Antibody Fv design against a PIN family toxin

The target is the PIN family toxin component of a toxin-antitoxin system from Prosthecomicrobium hirschii.

Target sequence: MIDPFLIDECLYPGLVGVANARGHHATHVVHRGLQGRRDEHLMPFILQGNFIFVTSNTRDFLRLYAREAIHPGLILFLPGNLDRDLQAEFFAIALDTVEAMDDLINKVVEVRSDRSVTIRTLSKG

Starting Fv, with heavy (HC) and light (LC) chains each numbered sequentially: VH: QVQLQQSGAELVKPGASVKLSCTPSGFPSTSRLIQWVKQRPEQGLEWIGRILIRNGITKYDPKFQGKATITADTSSNTAYLQLSSLTSEDTAVYYCASPNPGVGYSSGLHYWGQGTTVTVSS VL: DIEMTQSPSSLGVSVGEKVTMSCKSSQNLLNKYNGKNLLAWYQQKPGQSPKLLIYWASTRESGVPDRFTGTGSGTDFTLTISSVKAEDLAVYYCQQSYSKILTFGAGTKLELK

Modelled complex:
Amino acid sequence: MIDPFLIDECLYPGLVGVANARGHHATHVVHRGLQGRRDEHLMPFILQGNFIFVTSNTRDFLRLYAREAIHPGLILFLPGNLDRDLQAEFFAIALDTVEAMDDLINKVVEVRSDRSVTIRTLSKG
Amino acid sequence: QVQLQQSGAELVKPGASVKLSCTPSGFPSTSRLIQWVKQRPEQGLEWIGRILIRNGITKYDPKFQGKATITADTSSNTAYLQLSSLTSEDTAVYYCASPNPGVGYSSGLHYWGQGTTVTVSS
Amino acid sequence: DIEMTQSPSSLGVSVGEKVTMSCKSSQNLLNKYNGKNLLAWYQQKPGQSPKLLIYWASTRESGVPDRFTGTGSGTDFTLTISSVKAEDLAVYYCQQSYSKILTFGAGTKLELK
Repeated sequence: MIDPFLIDECLYPGLVGVANARGHHATHVVHRGLQGRRDEHLMPFILQGNFIFVTSNTRDFLRLYAREAIHPGLILFLPGNLDRDLQAEFFAIALDTVEAMDDLINKVVEVRSDRSVTIRTLSKG
Repeated sequence: QVQLQQSGAELVKPGASVKLSCTPSGFPSTSRLIQWVKQRPEQGLEWIGRILIRNGITKYDPKFQGKATITADTSSNTAYLQLSSLTSEDTAVYYCASPNPGVGYSSGLHYWGQGTTVTVSS
Repeated sequence: DIEMTQSPSSLGVSVGEKVTMSCKSSQNLLNKYNGKNLLAWYQQKPGQSPKLLIYWASTRESGVPDRFTGTGSGTDFTLTISSVKAEDLAVYYCQQSYSKILTFGAGTKLELK
């Protein structure tokens, strides 16, 4: 069973339905009443809830996750201005990858504009 | 048309290795989850493991670890099953199979290759 | 690992008969987030590759005749053929995909008399 997903404010809330249809638990920052929070203030919630976080805010979250010794995983859509349909496509690509992995502990899954996927380890050492 | 094309039959000696291939064609997606299934003569189906071709990510049934090595070549969109240290127990038909894209791996194996017969002669 | 137990191991029937066969899993196969039981049924005719009949316990794959029906939930599943045809001679396998390690049942062989 894959850890729950938390979808960032910058992404379409309908992505929750994409995850649920594939048998995964998901929620959205707005649905949890976390809208407008600074990125660093989301980290305790993410870590305590064991969420795999999904965002297009690459630079800020890479920096925050690099400070963590252990984290549940991070999914990045590298293009920053995806419309709703493209977000669903990119999330489906990410889910195909995540479903094939044992877990996402200390991993970052990056979906690129050419639909290629990079998986790398990122943690505080 | 959607196909999983497998390599031809193999006649091999005990102790040798063999490498089988499975090439998807006619699929709209380049990301394929390829599963390998063994069937000994007059026996049931045994799942060996799988690979996501896009990334090379594998998972094996523990009883095949050390026997089977699953790899992929993204440029040719081909998955491979290598069997090492062959014995008579490895004589079987080997299938590749794949779930329907977009519904996840939990929906069953919608597409099957024609099977590759491996015969380990004593 | 999740064990899959099929019964009977073989079954003799006449054309037109209703047939049922059982598949039991050692663990609950229900995914609570999508409401699907992660159980599939396959048909394998002699000399052929397996063919998917039913997925998610009760969803018929495209092109499968409506005489094939999957039912059950949790740990207990049934495949029913409402009126057997001669072409249904095959071994039928169930398979769970709840675990990342997939497992098949041993099969039920359907023989026509």

Every structure and outcome described here is a prediction, and none rests on a measurement.

The mutant HC K59L+G102S is predicted to bind more weakly than the starting design, which remains the current lead. In CDR-H2, HC K59 forms a salt bridge with target D102, whereas the uncharged leucine only grazes that aspartate. HC position 102, in CDR-H3, has no lasting contact as either glycine or serine. The lost charge pair is the likelier cause, although the two mutations are not tested separately.

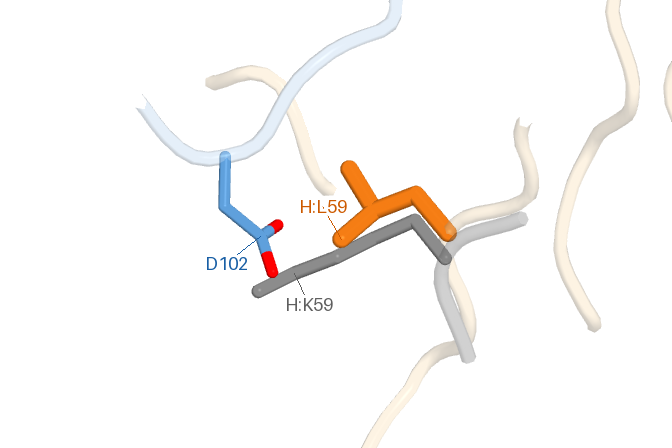
HC K59L beside target D102, with the old side chain in gray, the new one in orange and target residues in blue. Only one of the repeated predictions is pictured each time, with dashes for its possible hydrogen bonds; only those that persist from model to model count as bonds in the text.

With HC G104D, predicted affinity falls. Neither residue engages the target steadily from this CDR-H3 position. Elsewhere, HC V103 comes to rest against target D96, while LC K100 loses its hydrogen bond to the backbone of target D102. The loop may need the flexibility of glycine or tolerate a negative charge poorly, but the contacts do not settle the matter.

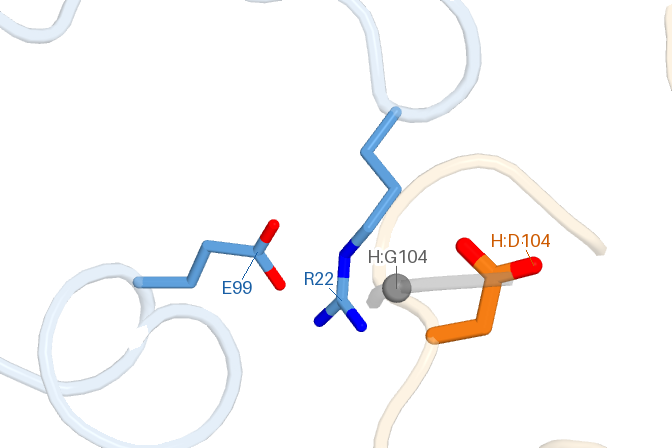
HC G104D with target R22 and E99.

LC N31Y is favored by the calculation and becomes the current lead. The original CDR-L1 asparagine lies against target G23 and hydrogen-bonds to its backbone. Tyrosine instead covers target M1 and I2 and bonds to the I2 backbone. The binder shifts on the target: LC Y33 trades target G23 and H24 for P4, LC N34 exchanges its packing against G23 for a backbone hydrogen bond, and HC L52 meets target D96. A large ring with a polar tip plausibly suits the target's N-terminus, which offers both nonpolar side chains and accessible backbone.

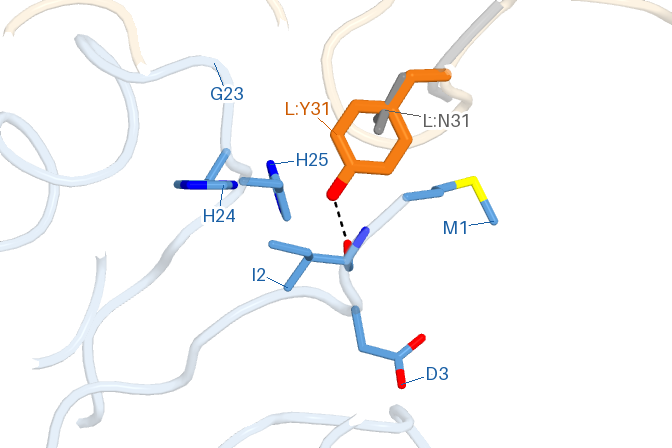
LC N31Y, with the old binder laid onto the new pose, among target M1, I2, D3, G23, H24 and H25.

HC Y105A + LC Y98E is expected to enhance affinity, and both mutations are carried forward. In CDR-H3, HC Y105 touches target I2 and E99 and bonds to the M1 backbone. Alanine gives up the N-terminal contacts but stays against E99, to which its own backbone now forms a hydrogen bond. In CDR-L3, LC E98 still leans on target M1, though the backbone-to-backbone bond seen with tyrosine is absent in this model.

Around them, HC R50 leaves target A100 to bond with the E99 backbone, LC Y31 reaches target H24, and LC W56 reaches target R22. Removing bulky rings may let the loops settle closer, but neither mutation can be credited alone.

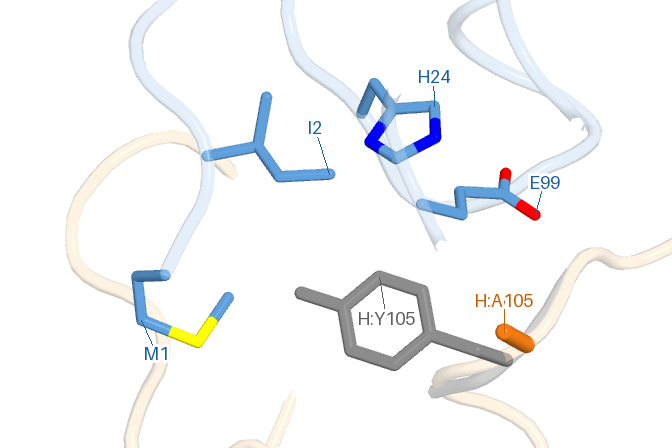
HC Y105A with target M1, I2, H24 and E99.

LC W56E is inferior to the current lead by the score. The CDR-L2 tryptophan lies across target R22 and G23, while glutamate finds no stable partner, despite a charge that could in principle pair with the arginine. HC R50 and HC A105 also lose their hold on target E99. This patch appears to reward a broad packing surface more than a complementary charge.

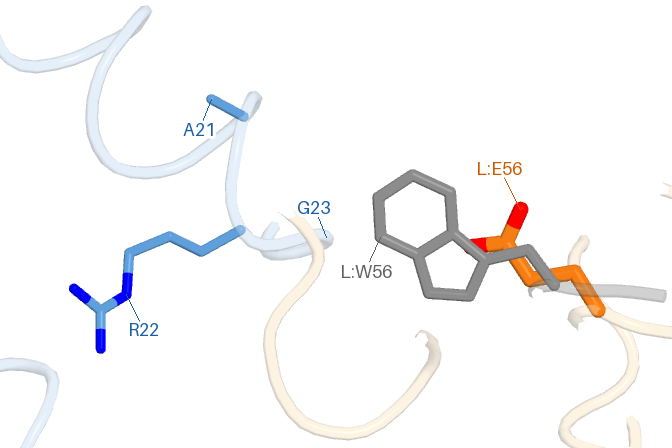
LC W56E with target A21, R22 and G23.

For HC L52I + LC Y31H, predicted affinity falls sharply. In the current lead, HC L52 of CDR-H2 sits against target D96, T97 and A100, and LC Y31 engages target M1, I2 and H24. The mutant cannot be placed reliably on the target, so its contacts are unknown. Isoleucine branches closer to the backbone than leucine, and histidine is smaller and more polar than tyrosine. Either change could spoil the fit, and their effects cannot be separated.

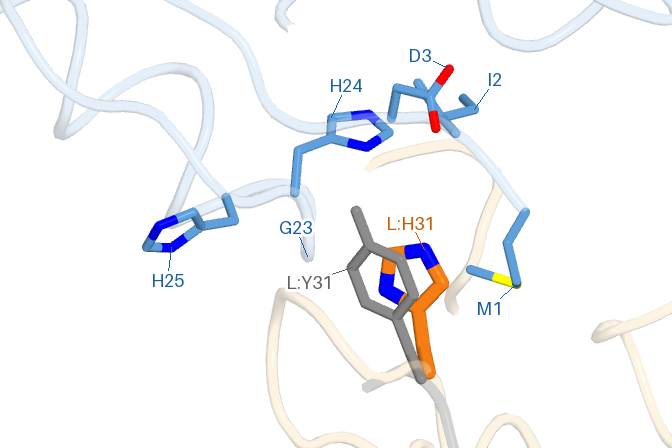
LC Y31H, with the mutant laid onto the earlier design's pose, among target M1, I2, D3, G23, H24 and H25.

The calculation strongly disfavors HC R50T. Arginine at this CDR-H2 position hydrogen-bonds to the backbone of target E99, and the much shorter threonine makes no persistent contact. HC K59 also loses its salt bridge with target D102 and rests on A100, while LC K100 loses its bond to the target M101 backbone. These wider changes suggest that the arginine helps organize the neighboring interface.

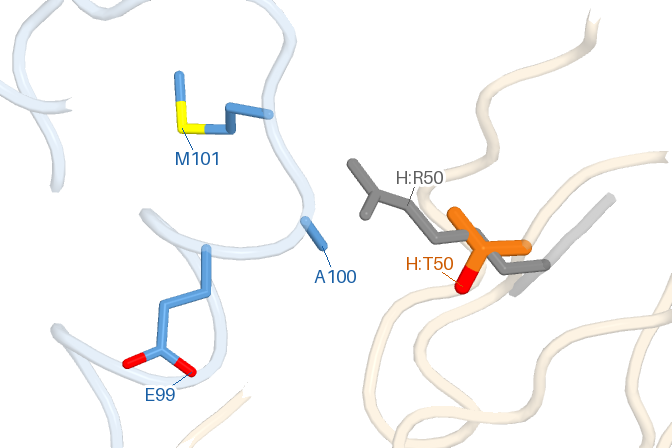
HC R50T with target E99, A100 and M101.

HC G102K+A105S leaves predicted affinity about the same and is not retained. Lysine at HC position 102 only skims target A21 and R22, as glycine does. HC S105 preserves the contacts of alanine with target E99 and adds a side-chain hydrogen bond to it, and HC K59 gains packing against target D102. The new bond may do little more than replace bonds to water, which would explain the lack of a clear benefit.

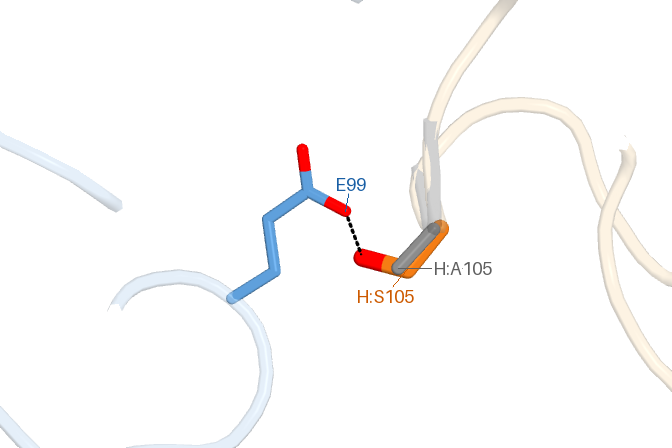
HC A105S beside target E99.

HC R50W+I57L, with both mutations in CDR-H2, is predicted to bind far more weakly. Tryptophan rests on target A100 in place of the bond from arginine to the E99 backbone. Leucine keeps the contact of isoleucine with target A100 and adds I119. However, the binder shifts, and packing is lost between HC A105 and target E99, LC E98 and target M1, and LC K100 and target D102. Given the threonine result, removal of HC R50 is the main suspect, though the leucine may contribute.

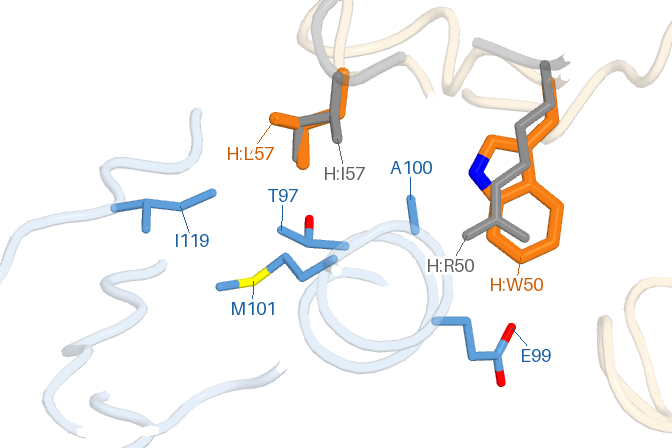
HC R50W+I57L with target T97, E99, A100, M101 and I119.

HC R54D is expected to reduce affinity, so the current lead stands. The long CDR-H2 arginine lies against target I93 and hydrogen-bonds to the backbone of R115. Aspartate does neither, and LC E98 also slips off target M1. The likely problem is that aspartate lacks the reach, nonpolar stem and hydrogen-bond donors of arginine. Having target R115 nearby does not seem to make this a good site for an acid.

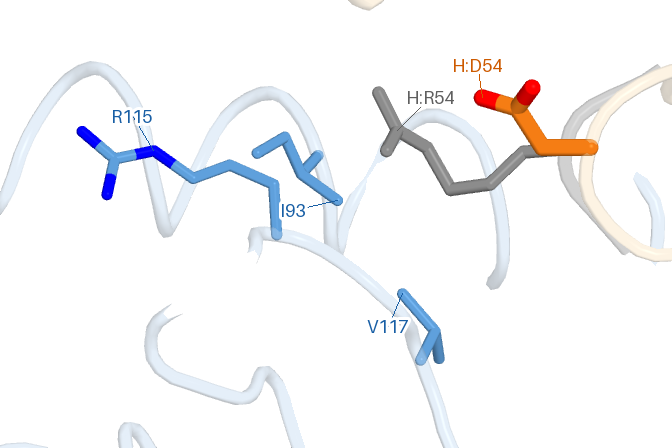
HC R54D with target I93, R115 and V117.

Predicted affinity rises with HC V103L+S106F, and both CDR-H3 mutations join the current lead. Leucine, like valine, stays at the fringe of target A21 and R22. HC S106 only brushes target R22 and G23, whereas phenylalanine fits against I2, H24 and E99. The gain comes even though HC R50 loses its bond to target E99 and LC Y31 withdraws from target H24. The new ring probably fills underused space, although no mutant isolates its effect.

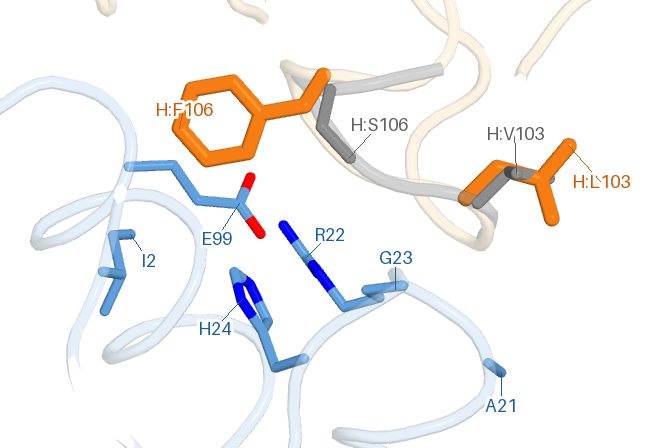
HC V103L+S106F with target I2, A21, R22, G23, H24 and E99.

LC L38Y is superior by the score and is kept. Leucine at this CDR-L1 position has no consistent contact, while tyrosine reaches target M1 and hydrogen-bonds to the G23 backbone. LC Y31 now extends over target H24 and H25, and LC N34 bonds to the H24 backbone. In exchange, HC F106 leaves target E99 and LC K100 loses its bond to target M101. As at LC position 31, tyrosine seems useful because it can pack and hydrogen-bond at once.

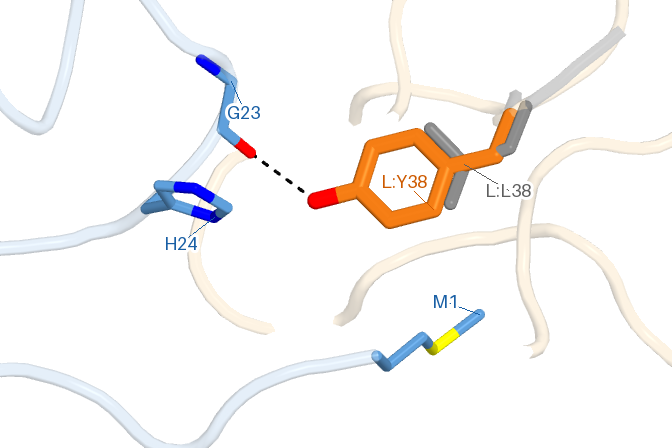
LC L38Y with target M1, G23 and H24.

HC L103P is expected to reduce affinity greatly. Leucine and proline both have only glancing contact around target A21 and R22, so direct interactions do not explain the size of the effect. Farther away, HC L52 loses target D96, LC N34 loses its bond to target H24, and LC K100 trades packing on target D102 for a bond to M101. Proline restricts the backbone and lacks an amide hydrogen, so it may distort CDR-H3.

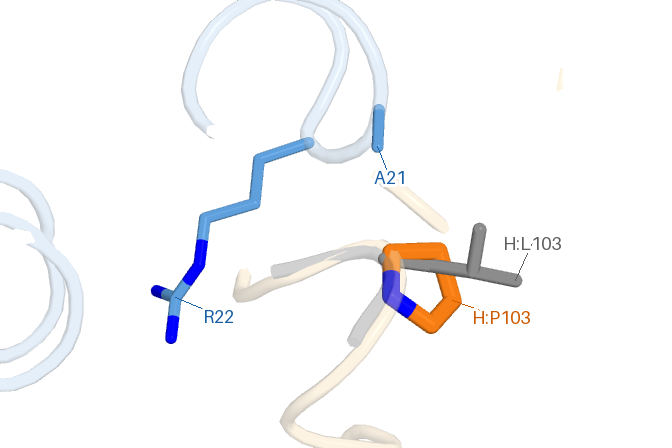
HC L103P with target A21 and R22.

LC Y38R is about level with the current lead by the score, and the tyrosine stays. Arginine gives up the packing on target M1 and the bond to G23, sitting only loosely near them. Neighboring CDR-L1 contacts with target G23, H24 and H25 also disappear, while HC F106 regains target E99 and LC K32 meets target M1. These gains may offset the losses, and the result suggests that the particular contacts of tyrosine are not essential here.

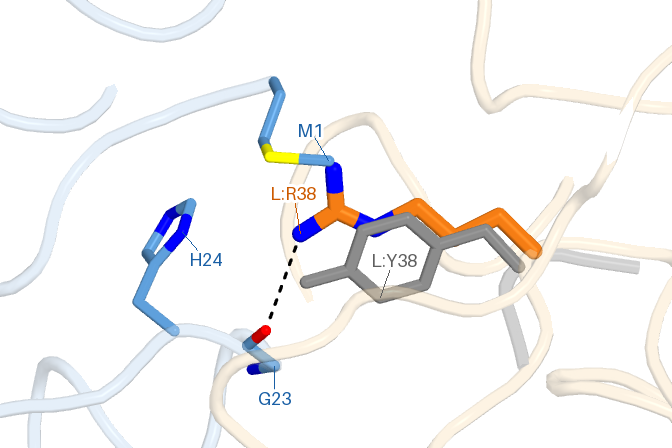
LC Y38R with target M1, G23 and H24.

The best design overall carries HC V103L+Y105A+S106F and LC N31Y+L38Y+Y98E. It is predicted to bind far more tightly than the starting Fv, and its interface is modelled with confidence.

Final sequence: VH: QVQLQQSGAELVKPGASVKLSCTPSGFPSTSRLIQWVKQRPEQGLEWIGRILIRNGITKYDPKFQGKATITADTSSNTAYLQLSSLTSEDTAVYYCASPNPGLGAFSGLHYWGQGTTVTVSS VL: DIEMTQSPSSLGVSVGEKVTMSCKSSQNLLYKYNGKNYLAWYQQKPGQSPKLLIYWASTRESGVPDRFTGTGSGTDFTLTISSVKAEDLAVYYCQQSESKILTFGAGTKLELK

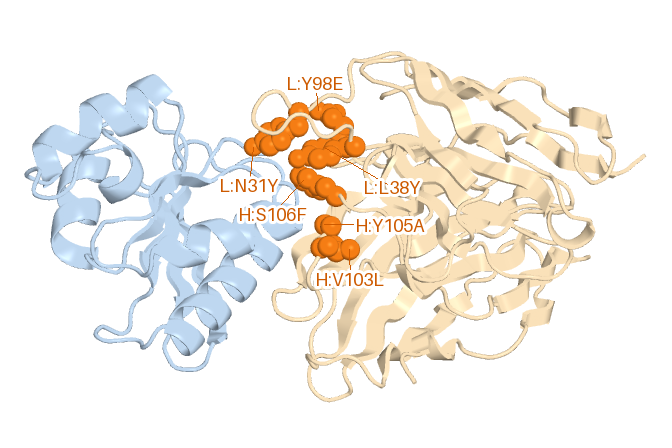
The final complex, with the target in pale blue, the binder in pale orange and side chains that differ from the start as orange spheres.

The predictions favor aromatic side chains against the target's N-terminus and its R22 to H25 stretch. LC Y31 and HC F106 cover target M1, I2 and H24, and LC W56 covers target R22 and G23. At LC position 38, tyrosine is preferred to leucine, with arginine doing about as well. Alongside these rings, a small residue at HC position 105, alanine or serine, fits against target E99, and LC E98 lies on target M1, with their backbone bond restored in the final model.

On the other side of the interface, the calculations favor keeping CDR-H2 as it starts: nonpolar HC L52 and I57 against target A100, HC N55 bonding to target T97, the long HC R54 reaching target I93 and R115, and positive HC K59 paired with target D102. HC R50 also appears worth keeping despite having no steady contact in the final model, since both mutants that replace it are strongly disfavored. The changes to avoid are acids at HC positions 54 and 104 or LC position 56, proline at HC position 103, and the combinations HC K59L+G102S and HC L52I + LC Y31H.